The starting design is a 72-residue minibinder that lies with its first and third helices against a FeoC-like ferrous iron transport protein from Gammaproteobacteria.

Target: MILLEVRDYLQAARSAPVRDLALHFKISQDDAKSMLEHWVKKGYAKKLPAGSLCQGGCRSCDPETIDIYEWTGPR

Starting binder: QSPVENFEEFVREVKRRLPESKRAQRRIERLLREFLRYNRKARGNSKREMRVYIRFSDKLMDLLDEALRELN

This is the structural model for those sequences.
Amino acid sequence: MILLEVRDYLQAARSAPVRDLALHFKISQDDAKSMLEHWVKKGYAKKLPAGSLCQGGCRSCDPETIDIYEWTGPR
Amino acid sequence: QSPVENFEEFVREVKRRLPESKRAQRRIERLLREFLRYNRKARGNSKREMRVYIRFSDKLMDLLDEALRELN
Repeated sequence: MILLEVRDYLQAARSAPVRDLALHFKISQDDAKSMLEHWVKKGYAKKLPAGSLCQGGCRSCDPETIDIYEWTGPR
Repeated sequence: QSPVENFEEFVREVKRRLPESKRAQRRIERLLREFLRYNRKARGNSKREMRVYIRFSDKLMDLLDEALRELN
């Protein structure tokens, strides 16, 4: 179920840093990234260039938040 | 929660949505057995274990979608 919950989280947030998703689901950043990359492969997400946008709870744009994913699936 | 526990929870949820389809129940049970076999081979390597989890979760989602379309 967590793979589906990750999709729904990103859809609701529109974009999110990997760190925020990992904290929300209480998983490693590597695991969070693996699941986000699955949704990229499926065409529902896109990895943004480092430092593009810091939305949805970003406190600072430090190196810890480099990996940001954007929802590209249906609204 | 471990990948095995998470996948087994997902299997239970899909079964709840398809209570009347004996064919779907058998397919879900076969998929669970295959997942457990592949997960056992991946034990000790967290990257491989996560890839197995994602692969089989995707298969289970496809199974559910197919079965729900047959009900309509």

Helix 1 meets the target's N-terminus, while helix 3 reaches both that segment and the target helix running from Asp31 to Lys42. All structures and binding changes here are computed, not measured. Each mutant is built on and compared with the reference, meaning the best design so far.

The first mutant is Phe10→Leu, in helix 1, where the ring rests on the target's Met1 and Leu4. With this replacement, predicted binding drops sharply. No reliable pose emerges, but leucine probably covers less of that hydrophobic patch.

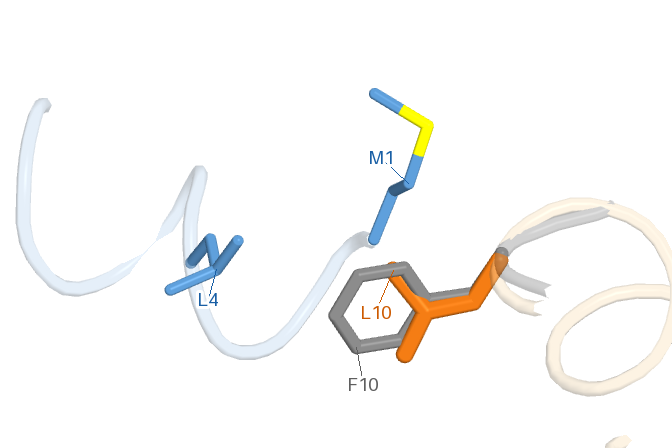
Phe10→Leu laid onto the reference pose, with the old side chain gray, the new one orange, and target Met1 and Leu4 blue. In every panel, a dashed line is a polar contact in that particular model; the text follows the consensus of the predictions, so the two can differ.

Met50→Ile changes a helix 3 residue that leans on the target's Asp31. It yields a much looser binder in the prediction, with no settled placement. Isoleucine branches close to the backbone and may lack methionine's flexible reach.

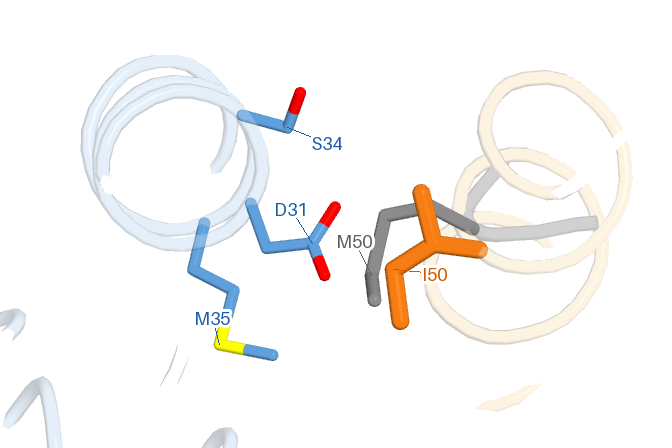
Met50→Ile beside target Asp31, Ser34 and Met35.

Asp58→Trp replaces a helix 3 side chain that touches the target's His38 and forms a salt bridge with its Lys42. Relative to the reference, this greatly weakens the modelled association. The pose is uncertain, but losing the charge pair and adding a bulky ring could both contribute.

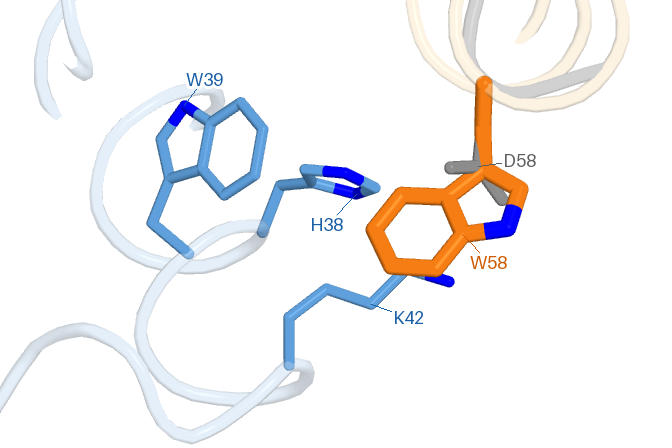
Asp58→Trp overlaid on the reference pose, with target His38, Trp39 and Lys42.

Further along helix 3, Met61 nestles against the target's Leu3, Leu4 and Trp39. With Met61→Val, the binder is expected to end up binding far worse. It finds no dependable position, perhaps because valine is too short to reach across this hydrophobic group.

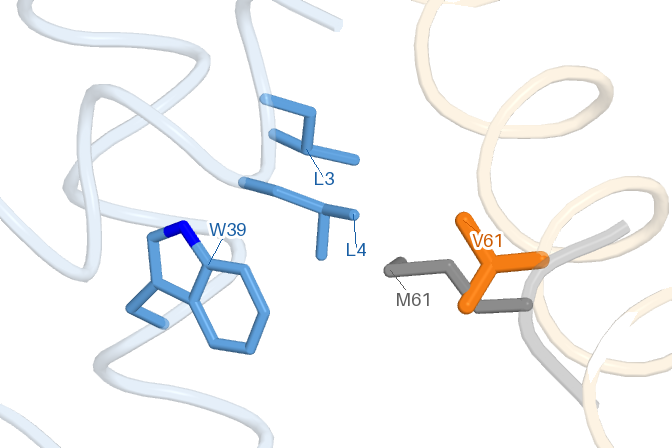
Met61→Val near target Leu3, Leu4 and Trp39.

Phe10→Ile returns to the ring covering the target's Met1 and Leu4. Computed binding drops, and the pose is unresolved. The loss is smaller than with leucine, but both results suggest that an aliphatic side chain cannot stand in for the broad aromatic face.

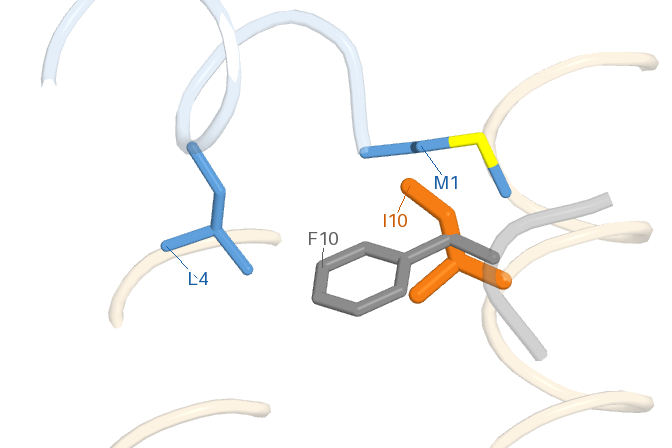
Phe10→Ile with target Met1 and Leu4.

Met61→Arg puts a charge where methionine contacts the target's Leu3, Leu4 and Trp39. The predicted result is a much looser binder, without a clear docking arrangement. Arginine has the length, but burying its charged tip among nonpolar groups is probably costly.

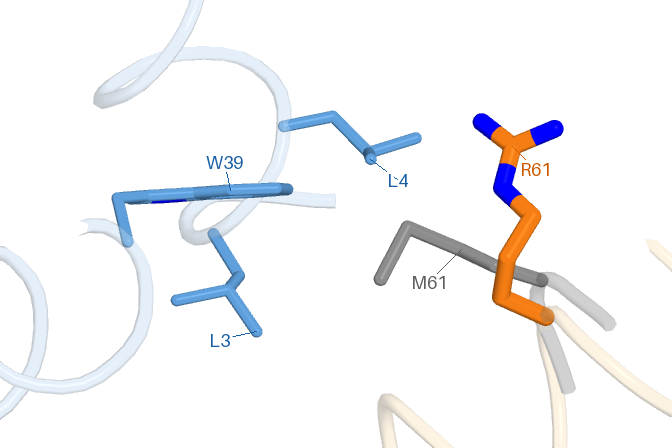
Met61→Arg facing target Leu3, Leu4 and Trp39.

Ser57→Glu alters a helix 3 residue that only grazes the target's Leu3. Compared with the reference, the computed association is far weaker. No trustworthy contacts are available, though a longer, charged side chain may crowd the target's nonpolar N-terminal residues.

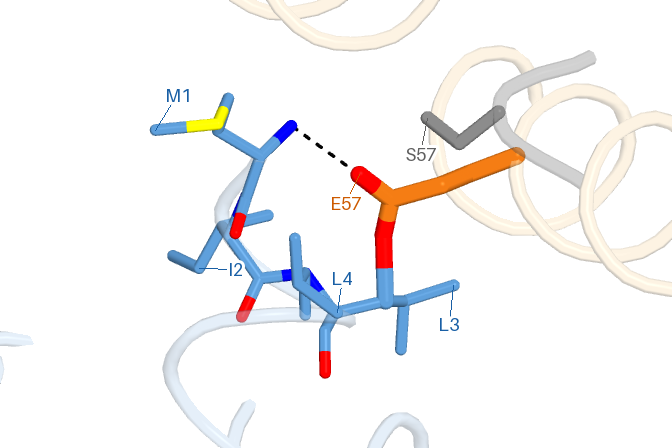
Ser57→Glu alongside target Met1, Ile2, Leu3 and Leu4.

As for Glu5→Arg, at a helix 1 position with no lasting target contact, the binder ends up binding worse in the prediction. Its placement is uncertain, and the contacts do not explain the loss.

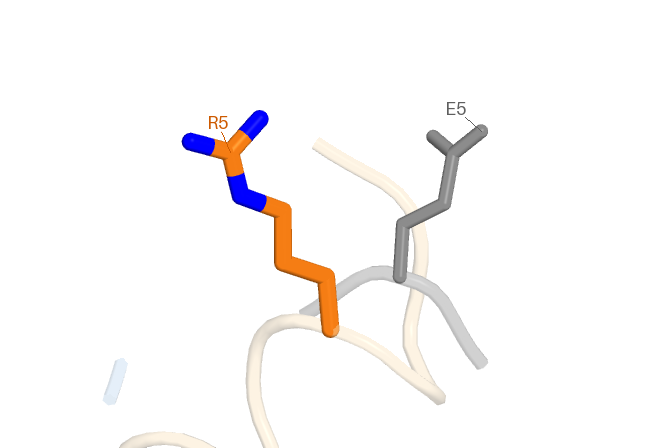
Glu5→Arg, with no target residue close enough to draw.

Ile54→Asn changes the helix 3 residue seated against the target's Ser34, Met35 and His38. Predicted binding falls steeply, leaving no convincing pose. Asparagine is similar in size but polar, so the likely cost is lost hydrophobic packing against the target helix.

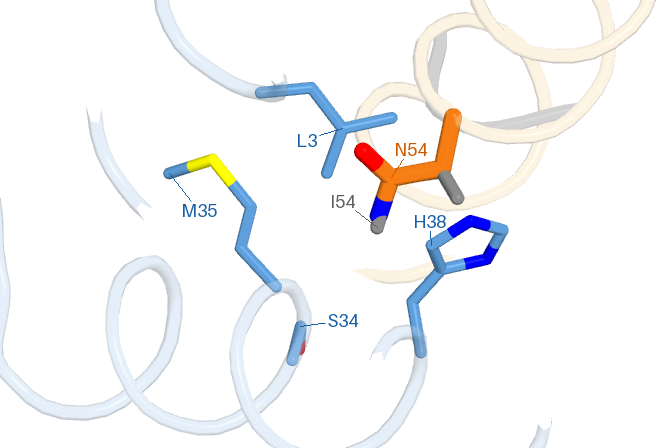
Ile54→Asn laid onto the reference pose, with target Leu3, Ser34, Met35 and His38.

Met61→Tyr brings an aromatic ring to the position touching the target's Leu3, Leu4 and Trp39. It yields a looser binder as modelled, though the penalty is milder than with valine or arginine. The pose is unclear. Tyrosine may supply some nonpolar surface while being too rigid to fit as methionine does.

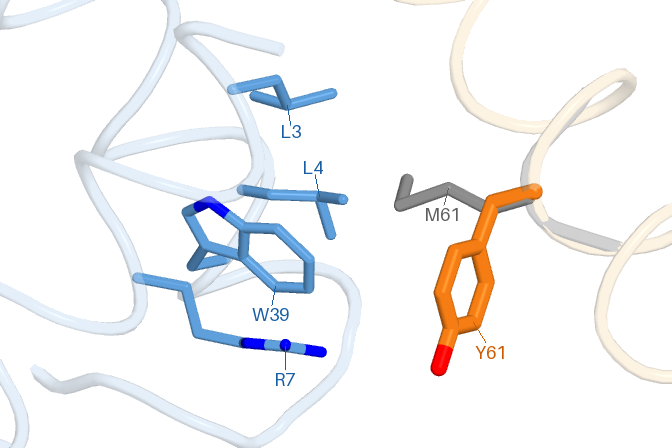
Met61→Tyr overlaid on the reference pose, with target Leu3, Leu4, Arg7 and Trp39.

Asn6→Asp changes a helix 1 residue that hydrogen bonds to the backbone of the target's Met1 and Ile2 and also rests on Ile2. Relative to the reference, it strengthens the predicted association, so this mutant becomes the new reference. Asp6 lies against both target residues without those hydrogen bonds. Meanwhile, the binder's Tyr53 gains packing with target Leu3 and loses its bond to the Met1 backbone. A negative charge may suit the target's amino terminus and the start of its first helix, where positive character is expected.

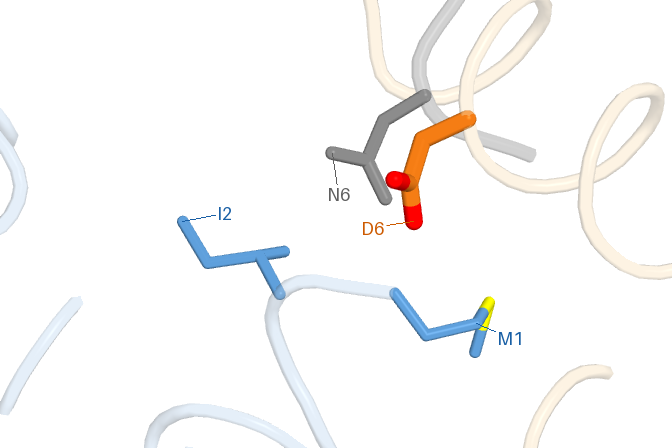
Asn6→Asp next to target Met1 and Ile2.

With Asp6 carried forward, Tyr53→Thr replaces a helix 3 residue that now presses on the target's Leu3 and hydrogen bonds to its backbone. The binder is predicted to end up binding far worse. No firm pose is found, and threonine is probably too short to make either interaction.

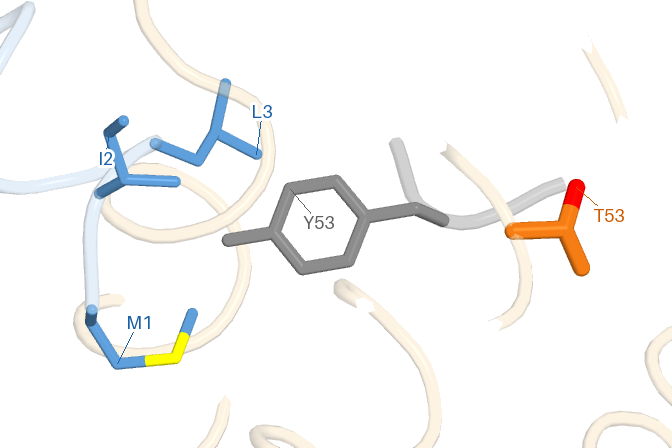
Tyr53→Thr laid onto the reference pose, with target Met1, Ile2 and Leu3.

Ser57→Ile puts a hydrophobic side chain where serine brushes the target's Met1 and Leu3. Modelled binding drops heavily, with no reliable placement. Since glutamate and isoleucine both fare badly despite their different chemistry, limited room is the simplest inference.

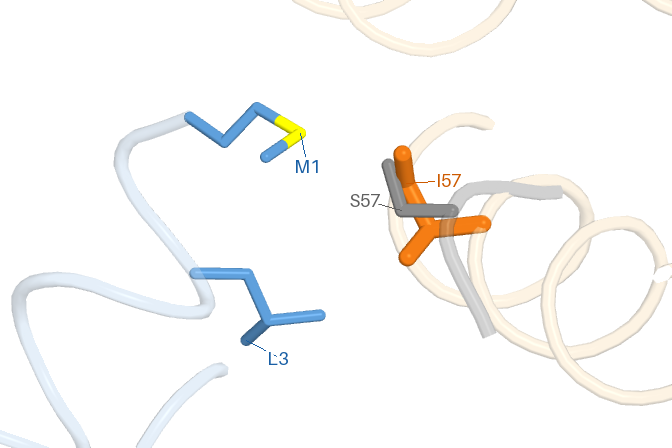
Ser57→Ile beside target Met1 and Leu3.

Asp58→Thr places a small, neutral residue where aspartate meets the target's His38 and pairs with its Lys42. This yields a looser binder in the calculation. Thr58 still touches His38, but the salt bridge is gone and the binder shifts. Its Asp6 gains a hydrogen bond to the target's Met1 backbone, and its Ile54 and Ser57 pick up target Asp31 and Leu3, respectively. In exchange, binder Met50 leaves target Met35, and binder Tyr53 loses both interactions with Leu3. Together with the tryptophan result, this suggests that the salt bridge helps hold helix 3 in register.

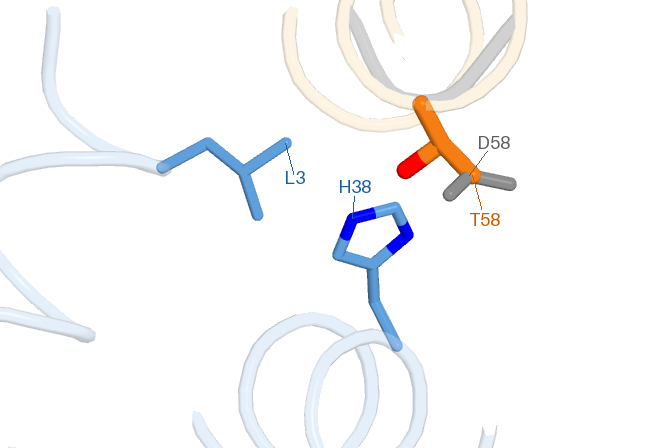
Asp58→Thr with the old binder laid onto the new pose, showing target Leu3 and His38.

Met50→Asn alters a side chain that spans the target's Asp31 and Met35 in the reference. It greatly weakens the expected association, and the pose is undetermined. Like isoleucine, asparagine is shorter than methionine, which points to a need for reach here.

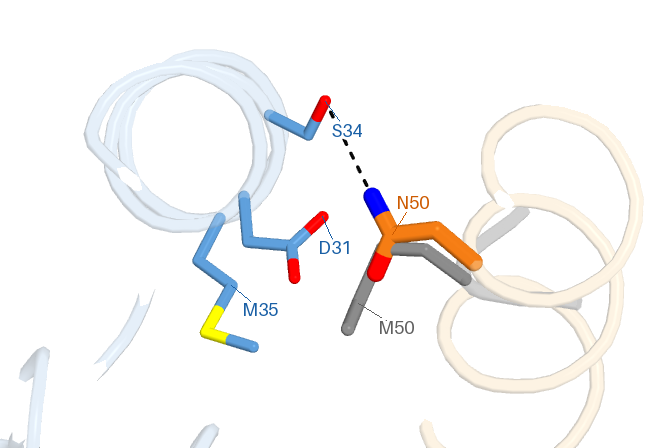
Met50→Asn near target Asp31, Ser34 and Met35.

As for Pro3→Tyr, early in helix 1, the proline has no persistent contact with the target. The binder ends up binding far better in the prediction, and this mutant becomes the reference. Tyr3 lies against the target's Ile2, Asp31 and Met35 and hydrogen bonds to Asp31. The binder's Met50 also gains contact with target Ser34, and its Tyr53 with target Met35. The new ring probably helps by bridging the target's N-terminal segment and the neighbouring helix, with a hydroxyl suited to the acidic edge of that patch.

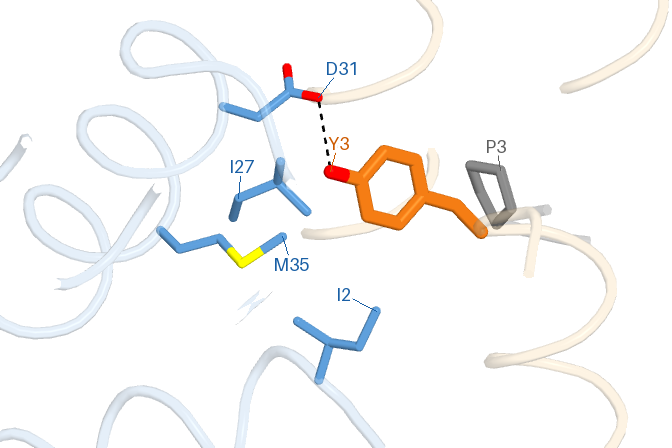
Pro3→Tyr with target Ile2, Ile27, Asp31 and Met35.

With Tyr3 retained, Asp6→Val replaces a residue that contacts the target's Met1 and Ile2 and now hydrogen bonds to the Ile2 backbone. Predicted binding drops sharply, and no clear pose remains. Unlike asparagine or aspartate, valine offers no side-chain hydrogen bond, so it may leave the target's backbone without a polar partner.

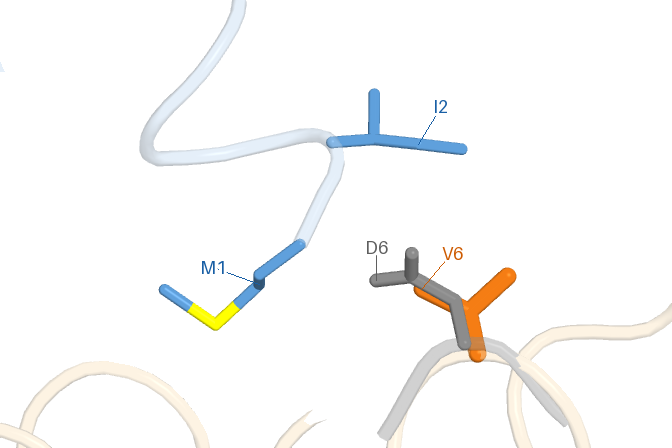
Asp6→Val overlaid on the reference pose, with target Met1 and Ile2.

Tyr53→Ala changes a residue that by now bonds to the backbone of the target's Ile2 and Leu3 and sits against its Leu3 and Met35. The computed result is a much looser binder, with no dependable placement. As with threonine, the likely cause is losing both the ring and its far-reaching hydroxyl, although neither mutant separates their roles.

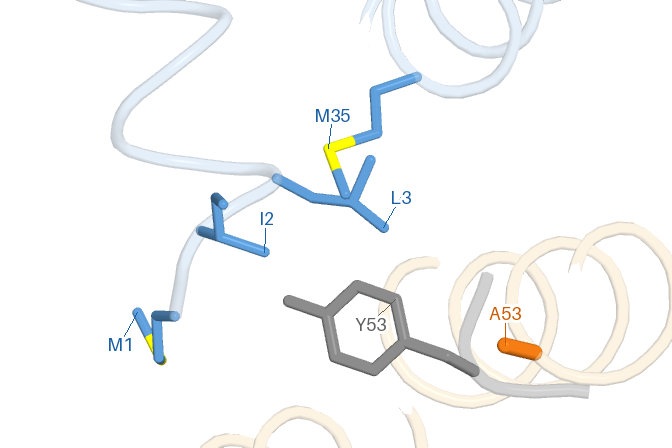
Tyr53→Ala beside target Met1, Ile2, Leu3 and Met35.

The best design overall carries Asn6→Asp and Pro3→Tyr. It is predicted to bind far better than the starting design, and its interface is modelled with confidence.

Final binder: QSYVEDFEEFVREVKRRLPESKRAQRRIERLLREFLRYNRKARGNSKREMRVYIRFSDKLMDLLDEALRELN

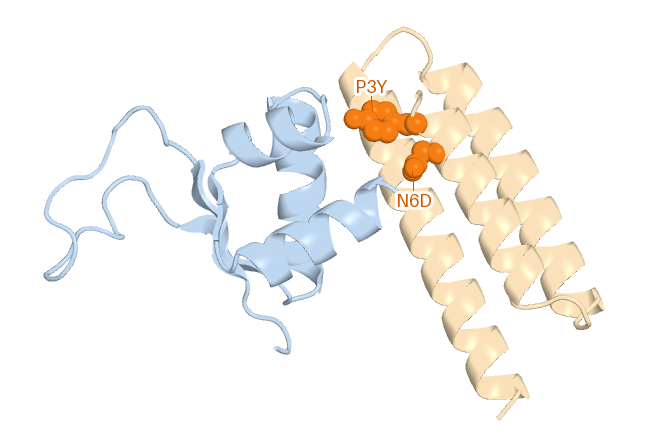
The whole final complex, with the target pale blue, the binder pale orange, and the changed side chains, Tyr3 and Asp6, as orange spheres.

For this target, the predictions favor a binder that surrounds the N-terminal segment with hydrophobic side chains while giving its backbone polar partners. On binder helix 1, that means a tyrosine at position 3 reaching target Ile2, Asp31 and Met35, an aspartate at 6 by the Ile2 backbone, and a phenylalanine at 10 over target Met1 and Leu4.

On binder helix 3, they favor long, flexible methionines at 50 and 61, the latter against target Met1, Leu4 and Trp39. Between them belong a tyrosine at 53 for packing and backbone hydrogen bonds, a hydrophobic isoleucine at 54, a small serine at 57, and an aspartate at 58 paired with target Lys42. The predictions argue against trimming the rings at 10 and 53, making 6 nonpolar or 54 polar, enlarging 57, removing the charge at 58, shortening either methionine, or putting a charge or rigid ring at 61. They also prefer glutamate to arginine at 5, so even a position without steady target contact should not be assumed free to change.